# Editing a nanobody against XisI

The target is the XisI protein from Cuspidothrix issatschenkoi.

Target sequence: MDRIETYRNMIRNALKSYLDISYANANIRNRAAFDSESDQYLIISEGWAEKKHLHSCLIHIEIINGKVWIQCDNTEYGVANELMQSGIPKEDIVLGFHEPNVRQYTGFAVA

Starting nanobody, numbered sequentially along its chain: EVQLVESGGGVVQPGGSLRLSCVASRIKFSLFHVAWYRQTPGNQRDWLATIYTQRPQIYADSVKGRFTVSRDNAKNTVYLQMNSLRPEDTALYYCRDLLRGYWGQGTLVTVSS

Predicted starting complex, target first:
């Protein structure tokens, strides 16, 4: 299994754990959308609190030029930490939710 | 929705200290990745610091050693402690929820004698 397919598996496995999260005050659930052809991996939180439609991205990961870009991470632990613990090296992870000039301070890849 | 409100700004003499607060609370979950910015008239907002839940905080070179970001999860609040303030720190200070892109309204800090 090549390096990128290994990363795809690690991403899918890490994100599946968020599908079991329950929200105490609403009919809200997490939904996965994984597309290996475009390398888009999303967890969407959606549902209703009374008359209010709640819809937001919990996690958005892409693979771009052989690196794992975290474009959105609304988790307490941090999905970057989880991916590193699964074996993705820091130099292959980009915190894409930071503007470019901030990324040099994060300890992850800049691009 | 998450809504951010900054507070704690004011007028302080050079060398003084201020602590700014950023509150985000609506749905019961933790505030995770928050950054502080500042803006002077006619300029873009400058990044100052970012706090995470499970990673070391990071700082811009211009404030490293003088500013400290921290959090109190029980109050769903993030703080910016500003020490050794200088006149060039005079600005409108914003917090930002990095995940949803929300900004606060800003709190004014003026450093002058």
């Amino acid at each position: 299994m090549d390096r990128i397919e290994t990363y795809r598996n690690m991403i899918r496995n890490a994100l599946k754990s968020y599908l079991d999260i329950s929200y105490a005050n609403a009919n809200i659930r997490n939904r996965a959308a994984f597309d290996s052809e475009s390398d888009q991996y999303l967890i969407i939180s959606e549902g209703w609190a009374e008359k209010k439609h709640l819809h937001s991205c919990l996690i958005h990961i892409e693979i771009i030029n052989g690196k794992v870009w975290i474009q959105c991470d609304n988790t307490e632990y941090g999905v970057a930490n989880e991916l590193m613990q699964s074996g993705i090296p820091k130099e292959d992870i980009v915190l894409g939710f930071h503007e470019p000039n901030v990324r040099q301070y994060t300890g992850f890849a800049v691009a | 929705e998450v809504q951010l409100v900054e507070s704690g700004g004011g007028v302080v003499q050079p060398g003084g200290s201020l602590r700014l607060s950023c509150v985000a609370s609506r749905i019961k979950f933790s505030l995770f990745h928050v950054a502080w910015y500042r803006q002077t008239p006619g300029n873009q907002r400058d990044w100052l610091a970012t706090i995470y839940t499970q990673r070391p905080q990071i700082y811009a070179d211009s404030v490293k050693g003088r500013f400290t970001v921290s959090r109190d999860n029980a109050k769903n609040t993030v703080y910016l402690q500003m020490n050794s303030l200088r006149p060039e720190d005079t600005a409108l200070y914003y917090c930002r929820d990095l995940l949803r892109g929300y900004w606060g309204q800003g709190t004014l800090v003026t450093v002058s004698s």

Every structure and binding outcome here is a computed prediction rather than a measurement.

## 1. T53Y

Binder T53, in CDR2, rests against target E76 and hydrogen-bonds to its backbone. Where does the T53Y variant land relative to the starting nanobody, our working design?

Result: Below it, in the prediction. The variant cannot be placed reliably, so its contacts are unknown. A tyrosine ring may be too bulky this close to the target backbone.

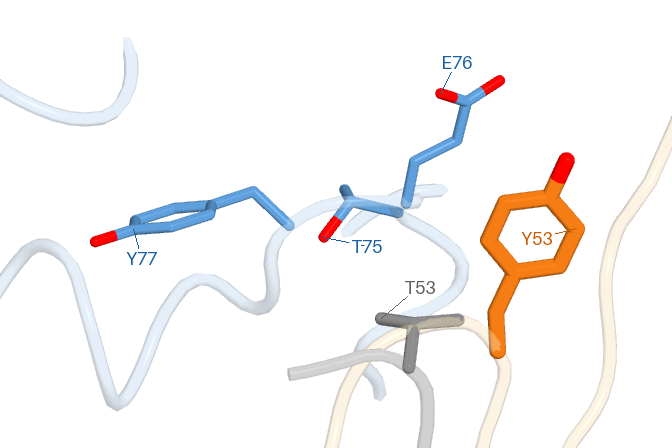
T53Y is shown with the old side chain gray, the new one orange, and target T75, E76 and Y77 blue. Only one of the repeated predictions is pictured each time, with dashes for its possible hydrogen bonds; only those that persist from model to model count as bonds in the text.

## 2. R55N

In CDR2, binder R55 lies against target F108 and hydrogen-bonds to the backbone of T106. Is the R55N variant a weaker or stronger partner?

Result: Weaker, the prediction suggests. Its placement is uncertain, but asparagine plausibly lacks the reach that arginine's contacts require.

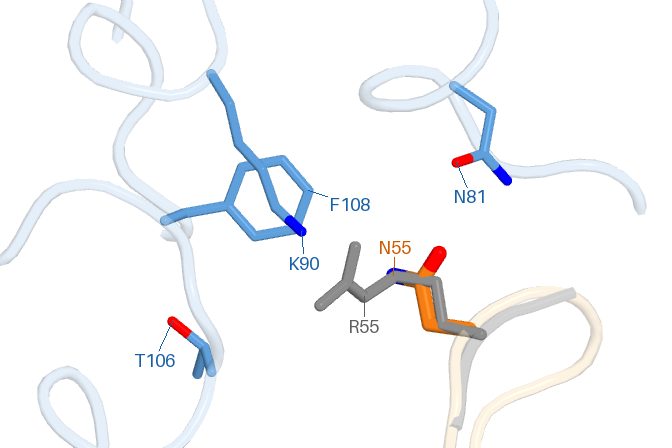
R55N is shown with target N81, K90, T106 and F108.

## 3. Y52L

Binder Y52, also in CDR2, presses against target F97 and H98 and hydrogen-bonds to the latter. For binding, is Y52L an improvement or a regression?

Result: A large predicted regression. No trustworthy arrangement emerges. Leucine has neither an aromatic ring nor a hydroxyl, and either loss could matter.

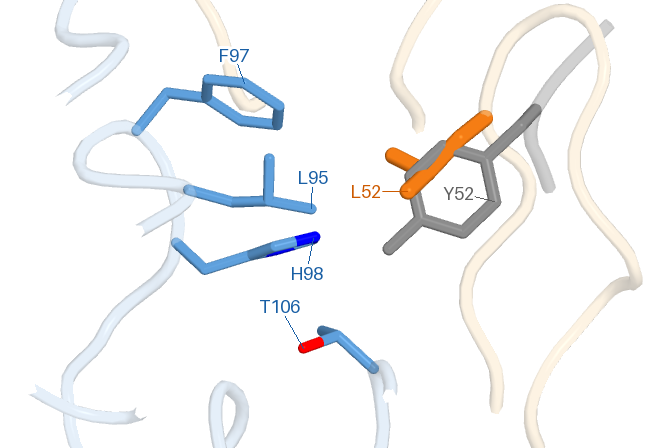
Y52L is shown with target L95, F97, H98 and T106.

## 4. I58V

The binder's CDR2 residue I58 nestles against target Y105 and T106. Would you expect I58V to destabilise the complex?

Result: Yes, the modelled complex is greatly destabilised. Valine is just one carbon smaller, which hints that a snug hydrophobic fit matters, though the structure is too uncertain to confirm this.

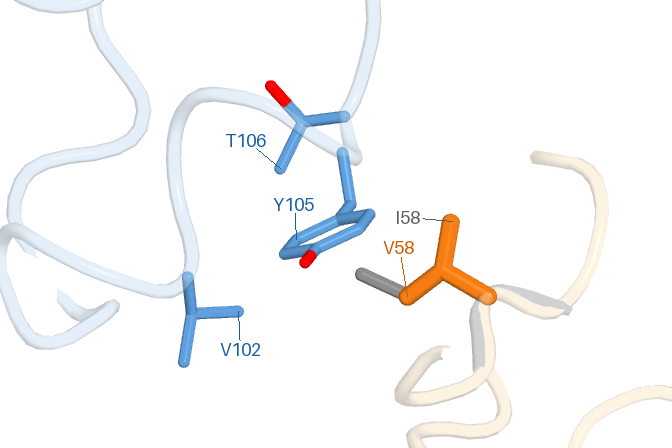
I58V is laid onto the earlier design's pose, with target V102, Y105 and T106.

## 5. H33T

Binder H33, in CDR1, hydrogen-bonds to the backbone of target D73 and touches F97. What would you expect H33T to do to binding strength, if anything?

Result: It is predicted to weaken it. The new contacts are unclear, but threonine may be too short to span both target residues.

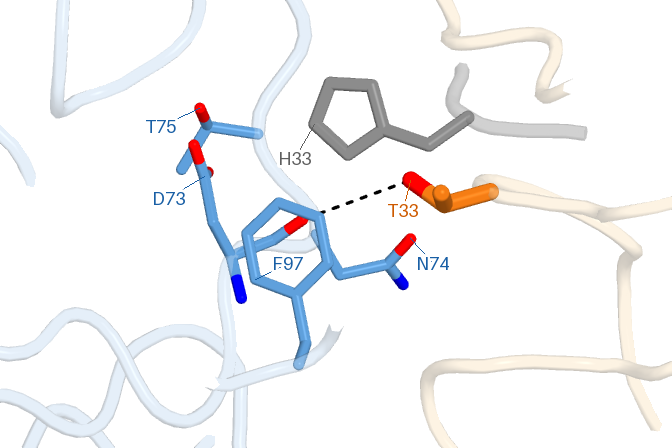
H33T is shown with target D73, N74, T75 and F97.

## 6. L99S

In CDR3, binder L99 leans on target D73 and N74. Where does the L99S variant land relative to the working design?

Result: Far above it in predicted binding, so L99S is carried forward. Serine still touches target N74 and hydrogen-bonds to the D73 backbone. Binder H33 also trades its contact with target F97 for a hydrogen bond to the T75 backbone. A small polar side chain probably suits this polar patch better than a greasy one.

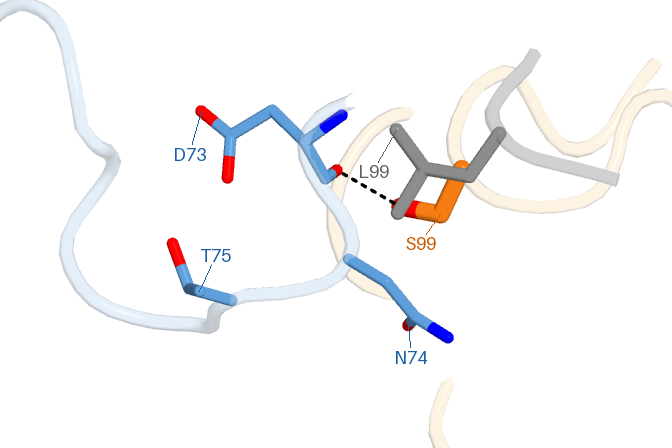
L99S is shown with target D73, N74 and T75.

## 7. F32H

Binder F32, in CDR1, covers the target loop residues N74, T75 and E76. Does F32H make a weaker or stronger partner?

Result: Much weaker, as modelled. Histidine finds no lasting contact. Among other shifts, binder H33 and S99 lose their hydrogen bonds to the target backbone. The larger, nonpolar phenyl ring may seat the loop so that those bonds can form.

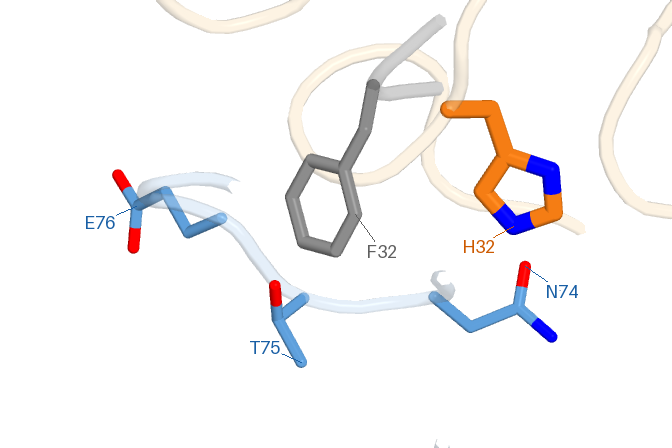
F32H is shown with target N74, T75 and E76.

## 8. L98H

In the working design, CDR3 residue L98 sits against target F97. Is L98H an improvement or a regression for binding?

Result: A large computed regression. The new histidine only grazes the target's F97 and H98. A flat, polar ring seems a poor replacement for leucine's hydrophobic contact.

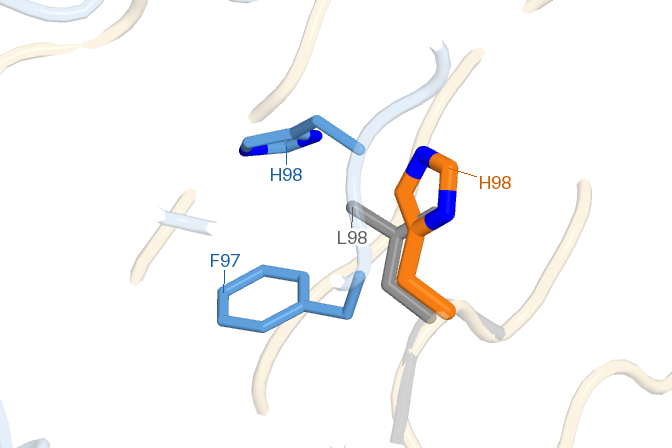
Binder edit L98H is shown with the target's F97 and H98.

## 9. R55G

Binder R55 now hydrogen-bonds to target N81 and touches F108, with the positively charged K90 nearby. Would you expect R55G to destabilise the complex?

Result: Yes, severely, according to the prediction. Glycine has no persistent hold on the target, and binder Q54 loses its backbone hydrogen bond to target N81. These losses apparently outweigh new contacts from binder H33 and Y52 and any relief of charge repulsion.

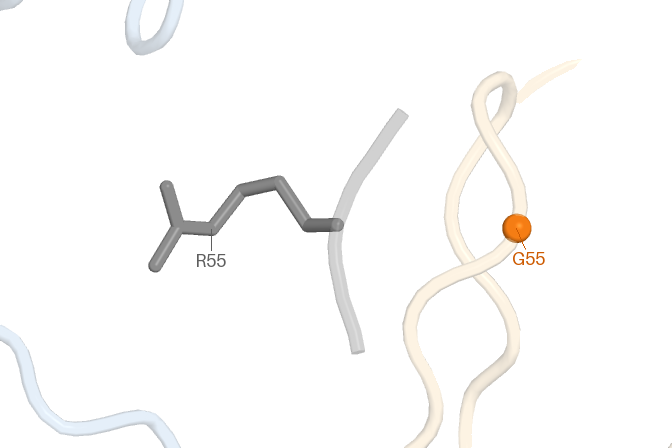
R55G is shown with the old binder laid onto the new pose and no target residue close enough to draw.

## 10. L98K

Binder L98 offers target F97 a branched, nonpolar surface. What, if anything, should L98K do to binding strength?

Result: It is predicted to weaken it sharply. Yet lysine still touches target F97, hydrogen-bonds to its backbone and forms a salt bridge with E99. These contacts do not explain the outcome; stripping water from the charge is one possible cost.

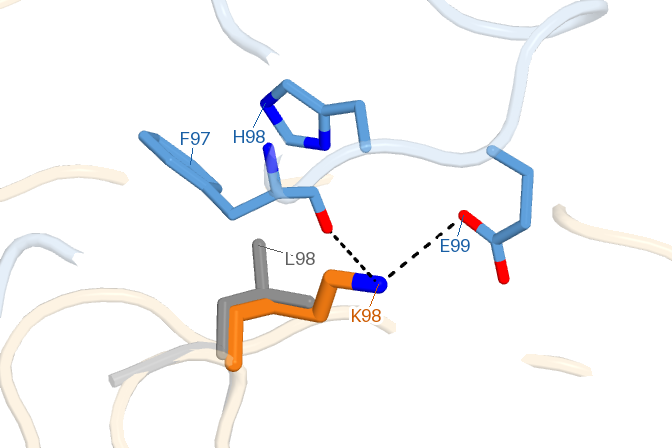
L98K is shown with target F97, H98 and E99.

## 11. S99N

Binder S99 hydrogen-bonds to the backbone of target D73 and touches N74. Where does the S99N variant fall relative to the working design?

Result: Below it, as computed. Asparagine keeps that bond and spreads across target C72, D73, N74 and F97, while binder H33 switches its hydrogen bond from the target backbone at T75 to D73. The extra bulk may disturb a better arrangement.

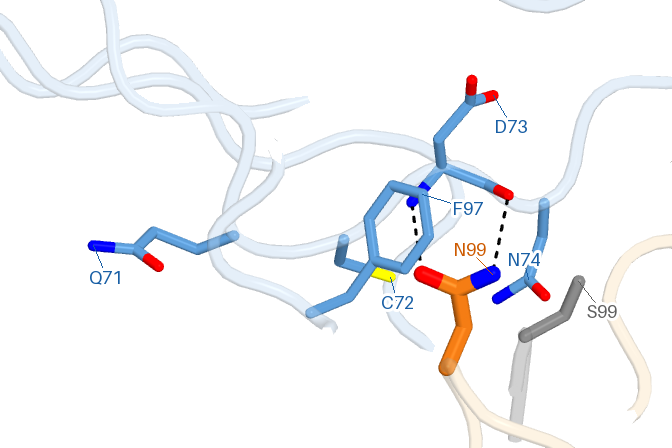
S99N is shown with target Q71, C72, D73, N74 and F97.

## 12. Y59V

Binder Y59, in CDR2, only brushes target Y105. Is the Y59V variant a weaker or stronger partner?

Result: Apparently neither; predicted binding is about the same, and the edit is not kept. Valine makes similarly faint contact, suggesting that this side chain contributes little.

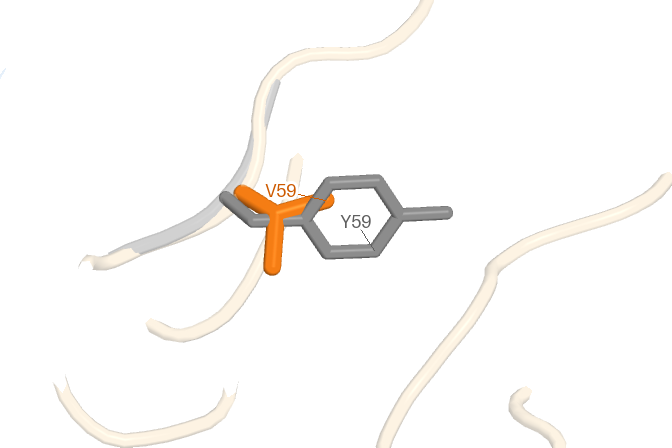
Y59V is shown with no target residue close enough to draw.

## 13. S99R

The binder's small S99 fits beside target N74, bonded to the D73 backbone. For binding, is S99R an improvement or a regression?

Result: A large regression in the model. Arginine touches and hydrogen-bonds to target N74, but the D73 bond disappears. Binder H33 also loses its bond to target T75, and binder L98 leaves target F97. Crowding is a likely cause.

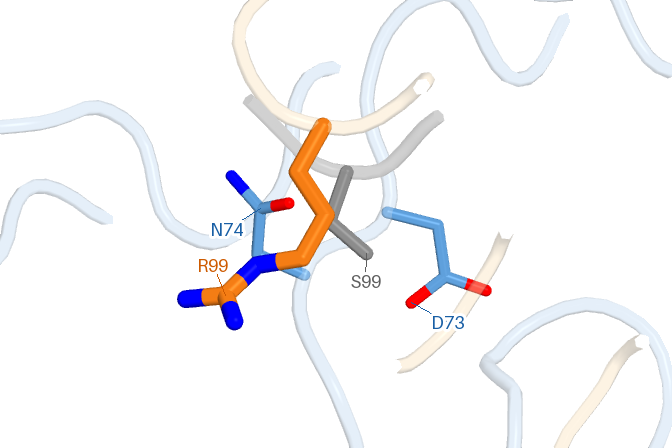
S99R is shown with target D73 and N74.

## 14. R55D

Binder R55 reaches target N81 and F108 and shares the charge of nearby target K90. Would you expect the charge reversal R55D to destabilise the complex?

Result: Yes, predicted stability drops greatly. Aspartate scarcely reaches target N81, and binder Q54 again loses its bond there. Together with asparagine and glycine, this suggests that reach matters more than complementing the lysine's charge.

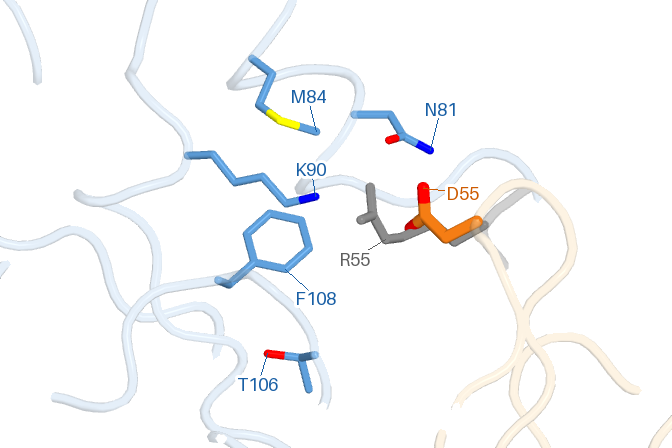
R55D is shown with target N81, M84, K90, T106 and F108.

## 15. Y52L

With L99S in place, binder Y52 still contacts target F97 and hydrogen-bonds to H98. What would you expect Y52L to do to binding now?

Result: Weaken it, the prediction says. Leucine keeps target F97 but loses H98, and binder Q54 loses its bond to target N81. New hydrogen bonds from binder H33, T50 and T53 seemingly cannot replace tyrosine's combination of packing and bonding.

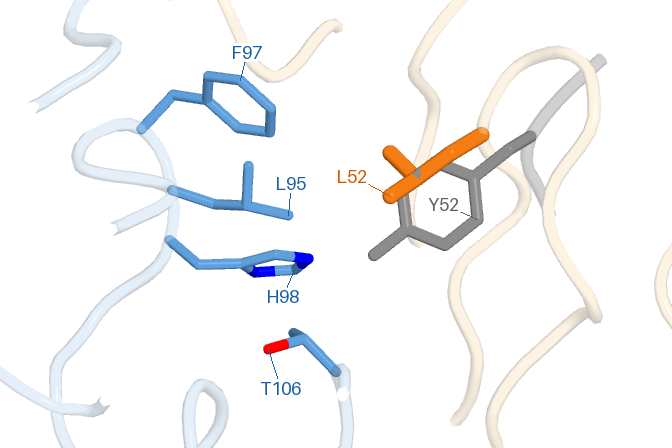
Y52L is shown with target L95, F97, H98 and T106.

## 16. G101Q

Binder G101, in CDR3, makes no consistent contact with the target. Where does the G101Q variant land relative to the working design?

Result: Above it in predicted binding, so G101Q is carried forward. Glutamine hydrogen-bonds to the backbone of target F97, and binder R96 gains a salt bridge with target E99. Both plausibly help, without sacrificing an existing contact.

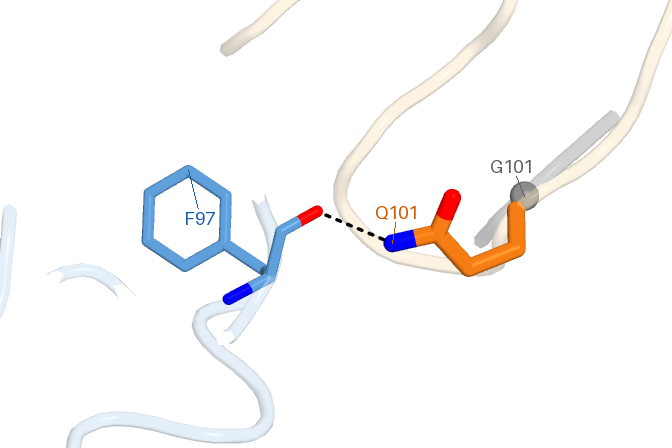
G101Q is shown with target F97.

## What this target wants from a binder

The best design, L99S/G101Q, is predicted to bind far better than the starting nanobody, with a confidently modelled interface.

Final sequence: EVQLVESGGGVVQPGGSLRLSCVASRIKFSLFHVAWYRQTPGNQRDWLATIYTQRPQIYADSVKGRFTVSRDNAKNTVYLQMNSLRPEDTALYYCRDLSRQYWGQGTLVTVSS

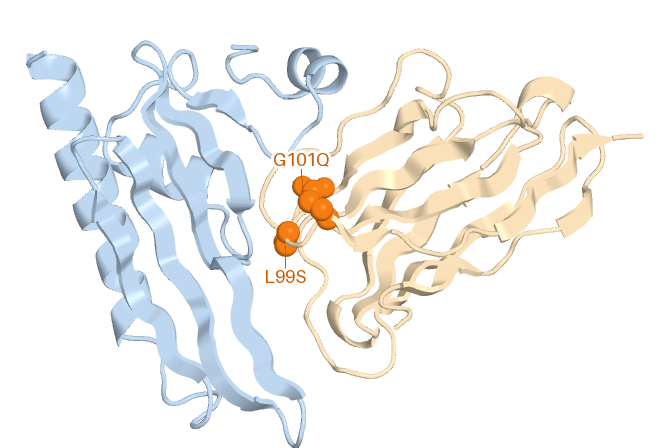
The final complex shows the target pale blue, the binder pale orange and the changed side chains as orange spheres.

The predictions favor aromatic and hydrophobic side chains at key binder positions: F32 over the target's N74–E76 loop, Y52 against target F97 and H98, I58 against target Y105 and T106, and L98 against target F97. They also favor H33 and a compact T53 for bonding to the target backbone, and a long R55 reaching target N81 and F108. Framework residues Y37 and W47 contact the target too, but are untested.

In CDR3, the predictions favor neutral polar residues that bond to the target backbone: a small serine at 99 and glutamine at 101. Position 59 tolerates valine. They argue against added bulk at 53 or 99, smaller side chains at 33, 52, 55 or 58, histidine at 32 or 98, and lysine at 98, even when an edit adds contacts.